Side-chain swaps in a nanobody designed against the PUA domain of glutamate 5-kinase

Our target was the PUA domain of glutamate 5-kinase from Halalkalibacterium halodurans.

Target sequence: SGVVRIDQGAERAIMNEGKSLLPAGVTSVHGTFQAGDVVHIWNEQNKVIAKGQVTLSSEQLRKVQGRKSDEAKQLIPLV

Starting nanobody, numbered straight along the chain: QVQLVETGGGLVQPGGSLRLSCAASGFDIEFYRNGWARQVPGKGLEWVSYIIGDGNTWYQDSVKGRFTISRDNAKSTVYLQMNSLKPEDTAVYYCATREIIADDDDNSISWGQGTQVTVSS

Predicted complex (target, then binder):
């Protein structure tokens, strides 16, 4: 039920560079979810590219989306 | 805990085939990026292939068309089918997994023990 949309850079990082999706690459958050829930990951063209378990709730992720890890830790210290 | 166990390595002649298997436990492989890296003698560790989502795959250029990664989520197993093997494919092959979603860039890759593939006449 939950969806996160990601930018083209994040899509390349995940698909071609062996990296995980980080909040910096999230462009929008849809639906309501808690940490541990499964969400779909959509690219900029709204194609589902993967599913994953989130470590942040939808509310938390909206606070840190688009931000680097250092900034995100300051906004949600438990992260 | 995440555990990965590789099998299927061995000695094979050039042009031959091998199928590597990676049995995974302690996590749901569907929500992880699953892949294979190799340690080629005299070179560093390099990614070979990985699978993410349902059918989204990546291959390094030197193995495209020869290697195929797949997985069986119900059996928690990742496979690497290696065809048309060449001497330069000689390496220790490691199964690896990483969370698709993470909260910072410090998340670690989980590695198996490695399985030796030797391509020699």
């Amino acid at each position: 039920s939950g969806v996160v949309r990601i930018d083209q850079g994040a899509e390349r990082a995940i698909m071609n560079e062996g990296k995980s999706l980080l909040p910096a690459g999230v462009t929008s958050v849809h639906g309501t979810f808690q940490a541990g829930d499964v969400v779909h990951i959509w690219n900029e063209q709204n194609k589902v590219i993967a599913k994953g378990q989130v470590t942040l709730s939808s509310e938390q992720l909206r606070k840190v989306q688009g931000r680097k890890s250092d900034e995100a830790k300051q906004l949600i210290p438990l992260v | 805990q995440v555990q990965l166990v590789e099998t299927g390595g061995g000695l094979v002649q050039p042009g031959g085939s091998l199928r590597l298997s990676c049995a995974a436990s302690g996590f749901d492989i569907e929500f992880y990026r699953n892949g294979w890296a190799r340690q080629v003698p005299g070179k560093g560790l390099e990614w070979v292939s990985y699978i993410i989502g349902d059918g989204n795959t990546w291959y390094q250029d030197s193995v495209k068309g020869r290697f195929t990664i797949s997985r069986d989520n119900a059996k928690s197993t990742v496979y690497l089918q290696m065809n048309s093997l060449k001497p330069e494919d000689t390496a220790v092959y490691y199964c690896a997994t990483r969370e698709i979603i993470a909260d910072d860039d410090d998340n670690s890759i989980s590695w198996g023990q490695g399985t030796q593939v030797t391509v020699s006449s």

Every structure and every effect on binding described here came from calculation, with nothing measured at the bench.

We began with D103I, in the nanobody's CDR3, where Asp103 rested against the target's Thr55. Predicted binding was reduced. The isoleucine lay against the target's Ala72 and Lys73 and made a backbone hydrogen bond to Ser69, but the binder's Phe31, Tyr50 and Ile100 each gave up a contact. Those scattered losses may have outweighed the local gain, and the starting design remained the parent sequence.

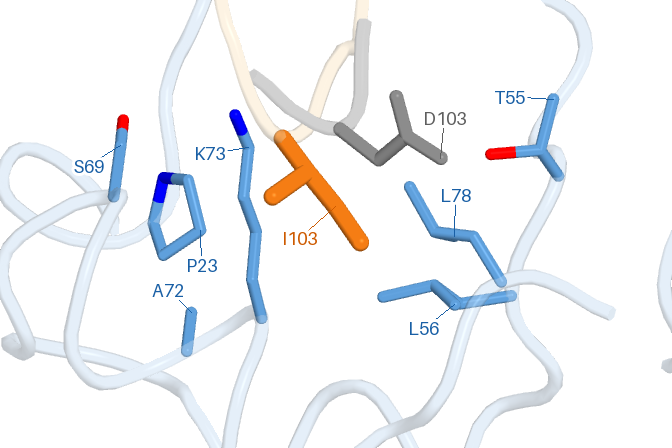
D103I near the target's Thr55, Ser69, Ala72 and Lys73, with the old side chain in gray, the new one in orange and target residues in blue. The close-ups each come from a single predicted structure, whose polar contacts are dashed; some don't hold up in repeat predictions, and the text doesn't count them.

Next came R33L, in CDR1. Arg33 touched the target's Gly18 and hydrogen-bonded to the backbone of Ile14 and Gly18. The calculation favored this variant, which became the parent sequence. Leucine kept only the Gly18 contact, but the binder's Tyr50 gained backbone hydrogen bonds to the target's Glu17 and Gly18. A shorter, uncharged neighbor probably let the tyrosine settle against this stretch of backbone.

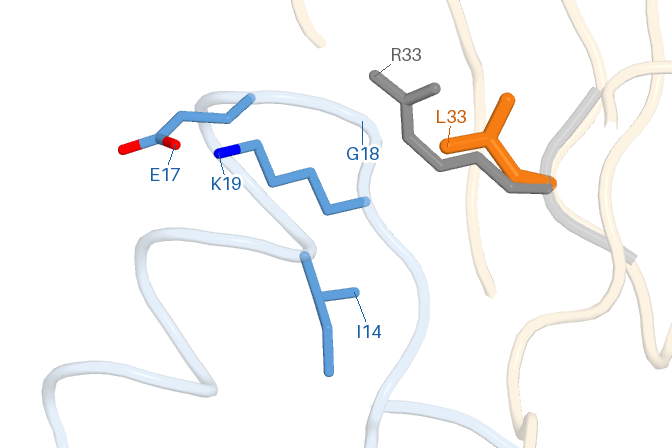
R33L beside the target's Ile14, Glu17, Gly18 and Lys19.

The swap A102V concerned a CDR3 alanine whose backbone was hydrogen-bonded to that of the target's Leu21. It was strongly disfavored by the calculation. No reliable bound arrangement emerged, so we had no new contacts to inspect. Where two main chains come this close, there may simply be no room for a branched side chain.

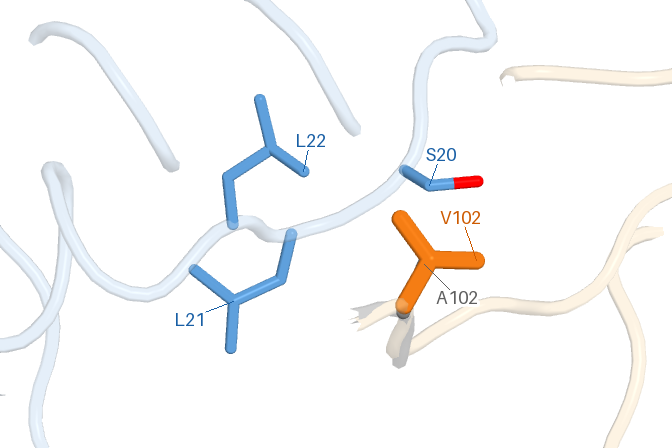
A102V alongside the target's Ser20, Leu21 and Leu22.

With L33G we removed the side chain that lay on the target's Gly18. Predicted binding was greatly reduced. The glycine made no lasting contact with the target. Leucine had evidently done more than take the arginine's place, probably by filling space against Gly18, and glycine may also have loosened the binder's backbone.

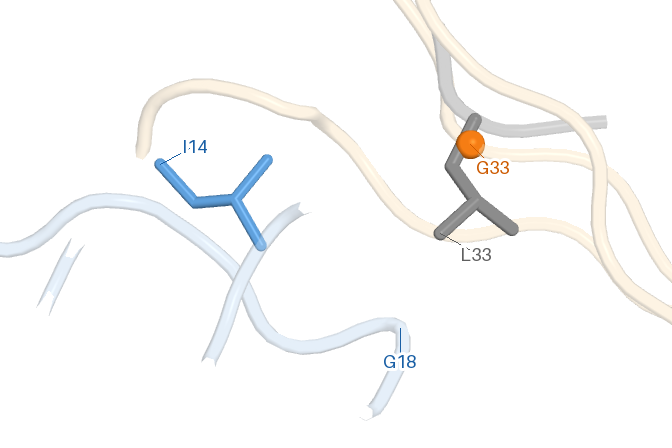
L33G opposite the target's Ile14 and Gly18.

Then D103I returned, now in a parent sequence carrying Leu33, with Asp103 still against the target's Thr55. Predicted binding was improved, and the swap was carried forward. Ile103 made the same contacts as before, with the target's Ser69, Ala72 and Lys73, and the binder's Tyr32 gained a hydrogen bond to Gln53. A nonpolar side chain plausibly suits the alanine and the hydrocarbon stem of the lysine. Notice that one swap gave opposite results in backgrounds differing only at position 33, which its own contacts could not explain.

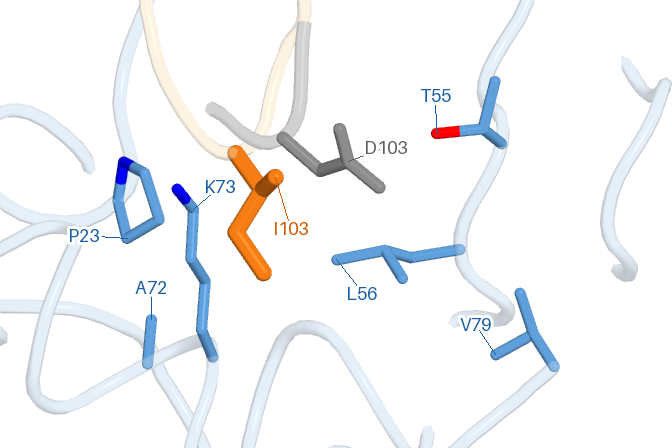
D103I in the Leu33 background, among the target's Thr55, Leu56, Ala72 and Lys73.

F31Y added a hydroxyl to the CDR1 ring that covered the target's Val38, Lys51 and Gly52. Predicted binding was essentially unchanged, and we kept phenylalanine. Tyrosine touched the same residues and formed no new hydrogen bond, suggesting that the ring did the work on these target strands.

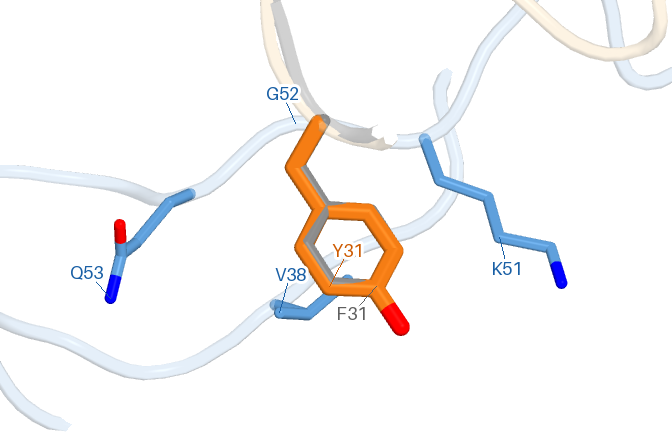
F31Y over the target's Val38, Lys51, Gly52 and Gln53.

In D104E, the CDR3 aspartate that formed a salt bridge with the target's Lys73 was lengthened by one carbon. The calculation disfavored this heavily. Glutamate kept the bridge and also leaned on the lysine, while the binder's Ile103 lost the target's Ala72 and its Ser108 lost a hydrogen bond to Ser20. Fitting a longer acid may have shifted the loop, although the contacts hardly accounted for so large a penalty.

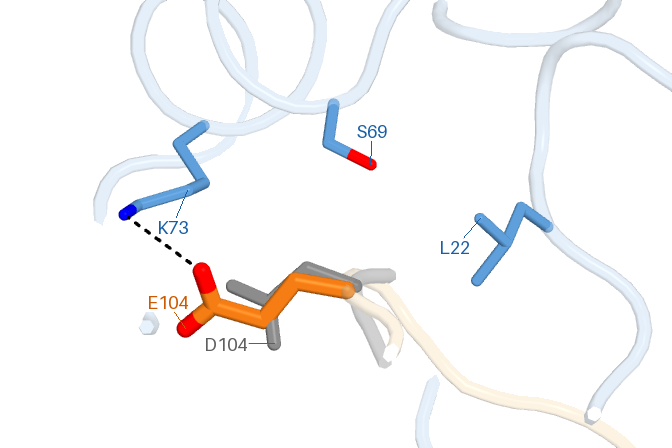
D104E with the target's Leu22, Ser69 and Lys73.

The next variant was I100L. The binder's Ile100 paired its backbone with the target's Leu21 and touched Ile41, Ala50 and Gly52. Here predicted binding was improved, and Leu100 joined the parent sequence. Leucine preserved the backbone bond but, of the other three partners, kept only Gly52, while the binder's Ile52 gained contact with the target's Ile14. Moving the branch away from the main chain perhaps eased the fit, since the gain did not come from touching more at this position.

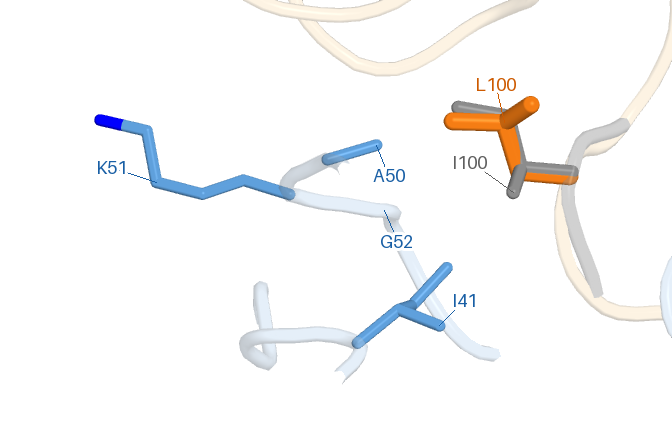
I100L facing the target's Ile41, Ala50, Lys51 and Gly52.

We met F31Y again in this new parent sequence, where Phe31 still lay across the target's Val38, Lys51 and Gly52. The calculation showed no real preference, so phenylalanine stayed. The tyrosine ring reproduced those contacts, and its hydroxyl once more seemed to be tolerated without contributing.

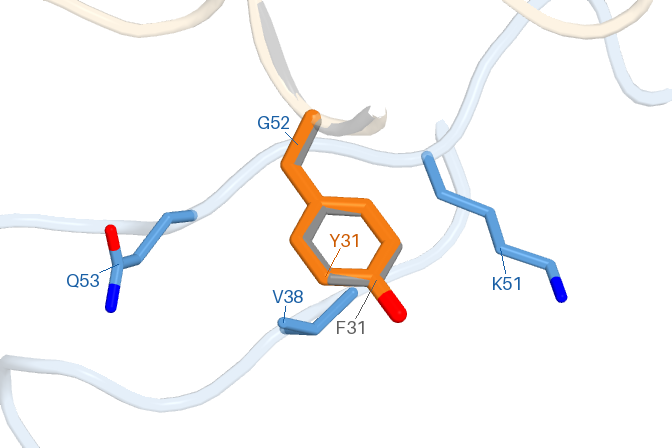
F31Y in the Leu100 background, with the target's Val38, Lys51, Gly52 and Gln53.

I103T put a smaller, polar residue in place of the isoleucine that touched the target's Ala72 and Lys73 and bonded through its backbone to Ser69. The variant was disfavored by the calculation. Threonine exchanged all of this for a hydrogen bond to the target's Thr55, and the binder's Tyr32 let go of Gln53. The new polar bond was apparently poor compensation for leaving the helix.

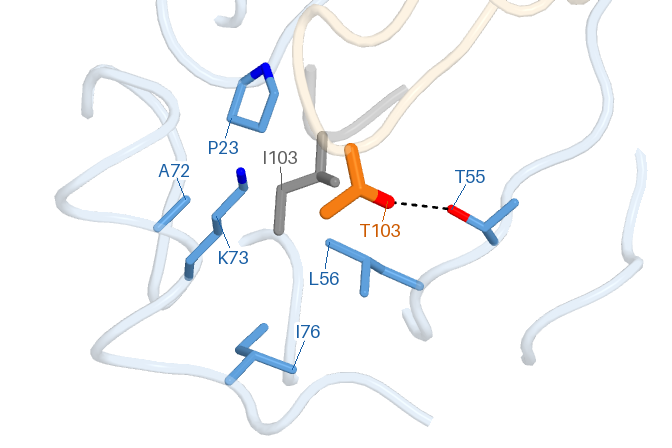
I103T near the target's Thr55, Ala72 and Lys73.

With R98H we turned to a CDR3 arginine that hydrogen-bonded to the backbone of the target's Gly18 and lay along Lys19 and Ser20. The result was a large reduction in predicted binding. Histidine retained those contacts and even added a hydrogen bond to Ser20, but the binder's Tyr32 lost Gln53 and its Leu100 lost Gly52. The shorter, stiffer side chain may have reached this loop only at the expense of the fit elsewhere.

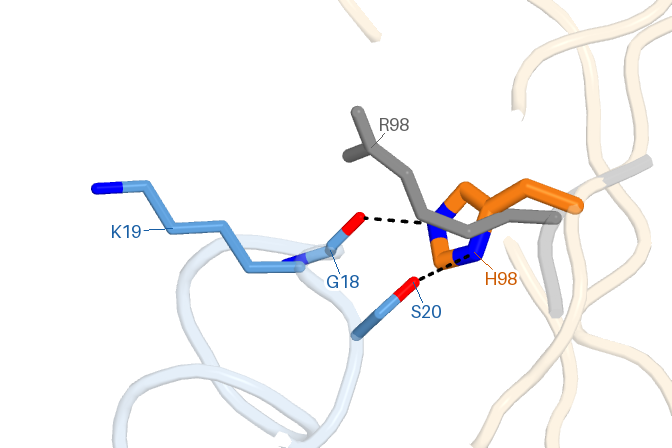
R98H against the target's Gly18, Lys19 and Ser20.

L33R restored the original arginine in place of the leucine on the target's Gly18. Predicted binding was sharply reduced. Arginine still touched Gly18 but did not recover its earlier hydrogen bonds, and the binder's Tyr50 lost its hold on the target's Met15 and some contact with Glu17. This fitted the idea that a long, charged residue here interferes with the tyrosine.

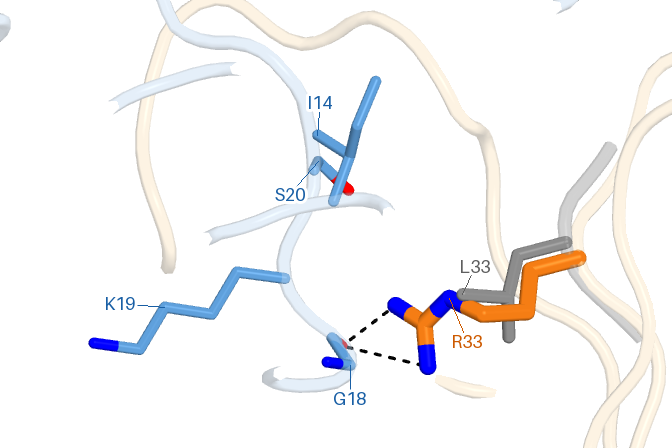
L33R beside the target's Ile14, Gly18, Lys19 and Ser20.

In I103W, a large aromatic replaced the isoleucine that met the target's Ser69, Ala72 and Lys73. The calculation disfavored it. Tryptophan kept Ala72 and Lys73 and extended to Leu56 and Val79, but the backbone bond to Ser69 disappeared, as did the link from the binder's Tyr32 to Gln53. The extra bulk probably displaced the loop, offsetting the wider nonpolar coverage.

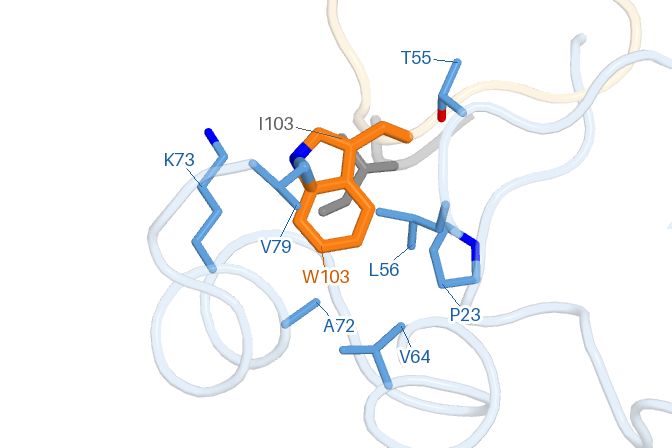
I103W among the target's Leu56, Ala72, Lys73 and Val79.

The swap L33Y placed a ring where the binder's leucine touched only the target's Gly18. This variant was strongly disfavored by the calculation. Tyrosine contacted Ile14, Gly18 and Lys19 and hydrogen-bonded to the backbone of Ile14 and Lys19, while the binder's Arg98 came away from Lys19 and Ser20. Taken with glycine and arginine, this suggested a space suited to a medium nonpolar side chain, with larger ones crowding their neighbors.

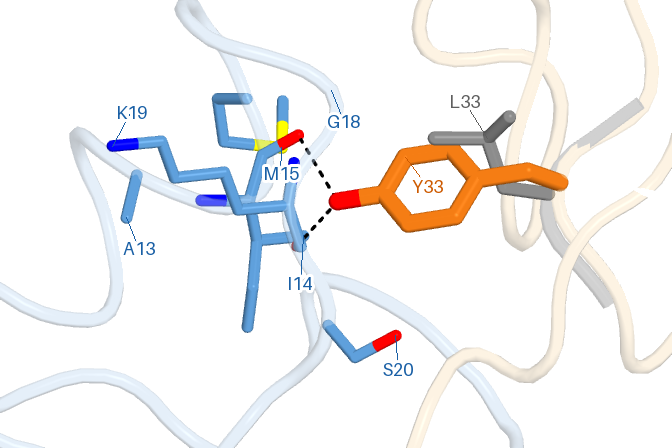
L33Y with the target's Ile14, Gly18, Lys19 and Ser20.

Y50D altered the CDR2 tyrosine that lay against the target's Met15, Glu17 and Gly18 and hydrogen-bonded to the backbone of all three. Predicted binding was reduced by a wide margin. Aspartate only grazed Glu17 and Gly18, and the binder's Leu33 lost Gly18. The acid was probably too short to replace the tyrosine, and its charge may have been unwelcome near Glu17.

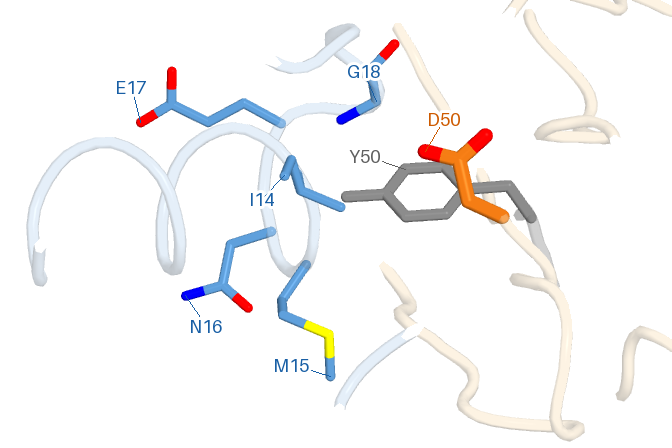
Y50D opposite the target's Met15, Glu17 and Gly18.

Y50A replaced that same tyrosine, with its bonds to the target's Met15, Glu17 and Gly18, by a small neutral residue. The calculation strongly disfavored the variant. Alanine scarcely reached Gly18, and the binder's Arg98 lost its contacts with Gly18, Lys19 and Ser20. Since no charge was introduced, losing the tyrosine's reach and hydrogen bonding seemed the likeliest cause common to both swaps.

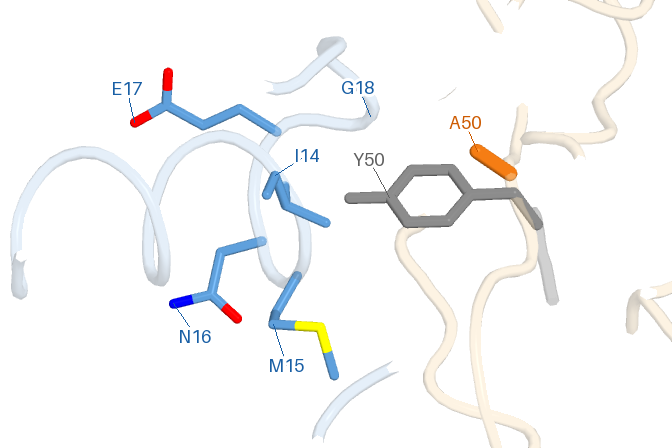
Y50A facing the target's Met15, Glu17 and Gly18.

The best design overall carried R33L+I100L+D103I. Its predicted binding was greatly improved over the start, and its interface was modelled with confidence.

Final nanobody: QVQLVETGGGLVQPGGSLRLSCAASGFDIEFYLNGWARQVPGKGLEWVSYIIGDGNTWYQDSVKGRFTISRDNAKSTVYLQMNSLKPEDTAVYYCATRELIAIDDDNSISWGQGTQVTVSS

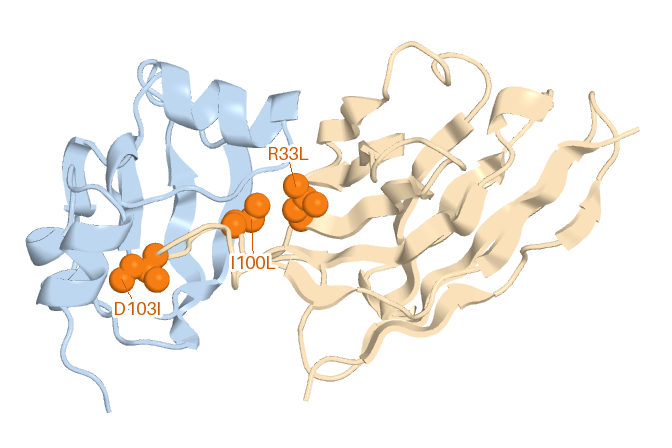
The whole final complex, with the target in pale blue, the binder in pale orange and the side chains changed by R33L+I100L+D103I as orange spheres.

So what did this target want from a binder? Along the target's stretch from Ile14 to Ser20, the predictions favored a cooperating set of binder residues: Tyr50 to bond to the exposed backbone, the long Arg98 to lie along the loop, and a medium nonpolar Leu33 over Gly18. At the target's Leu21, they favored backbone pairing from binder positions 100 and 102, with leucine at the first and a small alanine at the second. On the strands around the target's Val38, Lys51 and Gly52, either phenylalanine or tyrosine served at binder position 31. At the target's helix bearing Ala72 and Lys73, they favored the short acid Asp104 and, once Leu33 was present, the moderately sized nonpolar Ile103.

The predictions argued against shrinking the binder's Tyr50 or Arg98, enlarging Ala102, lengthening Asp104, and putting anything tiny, bulky or charged at position 33. Threonine and tryptophan were also disfavored at position 103. Above all, they favored side chains that left their neighbors well seated, since extra contacts at one position often came with losses at another.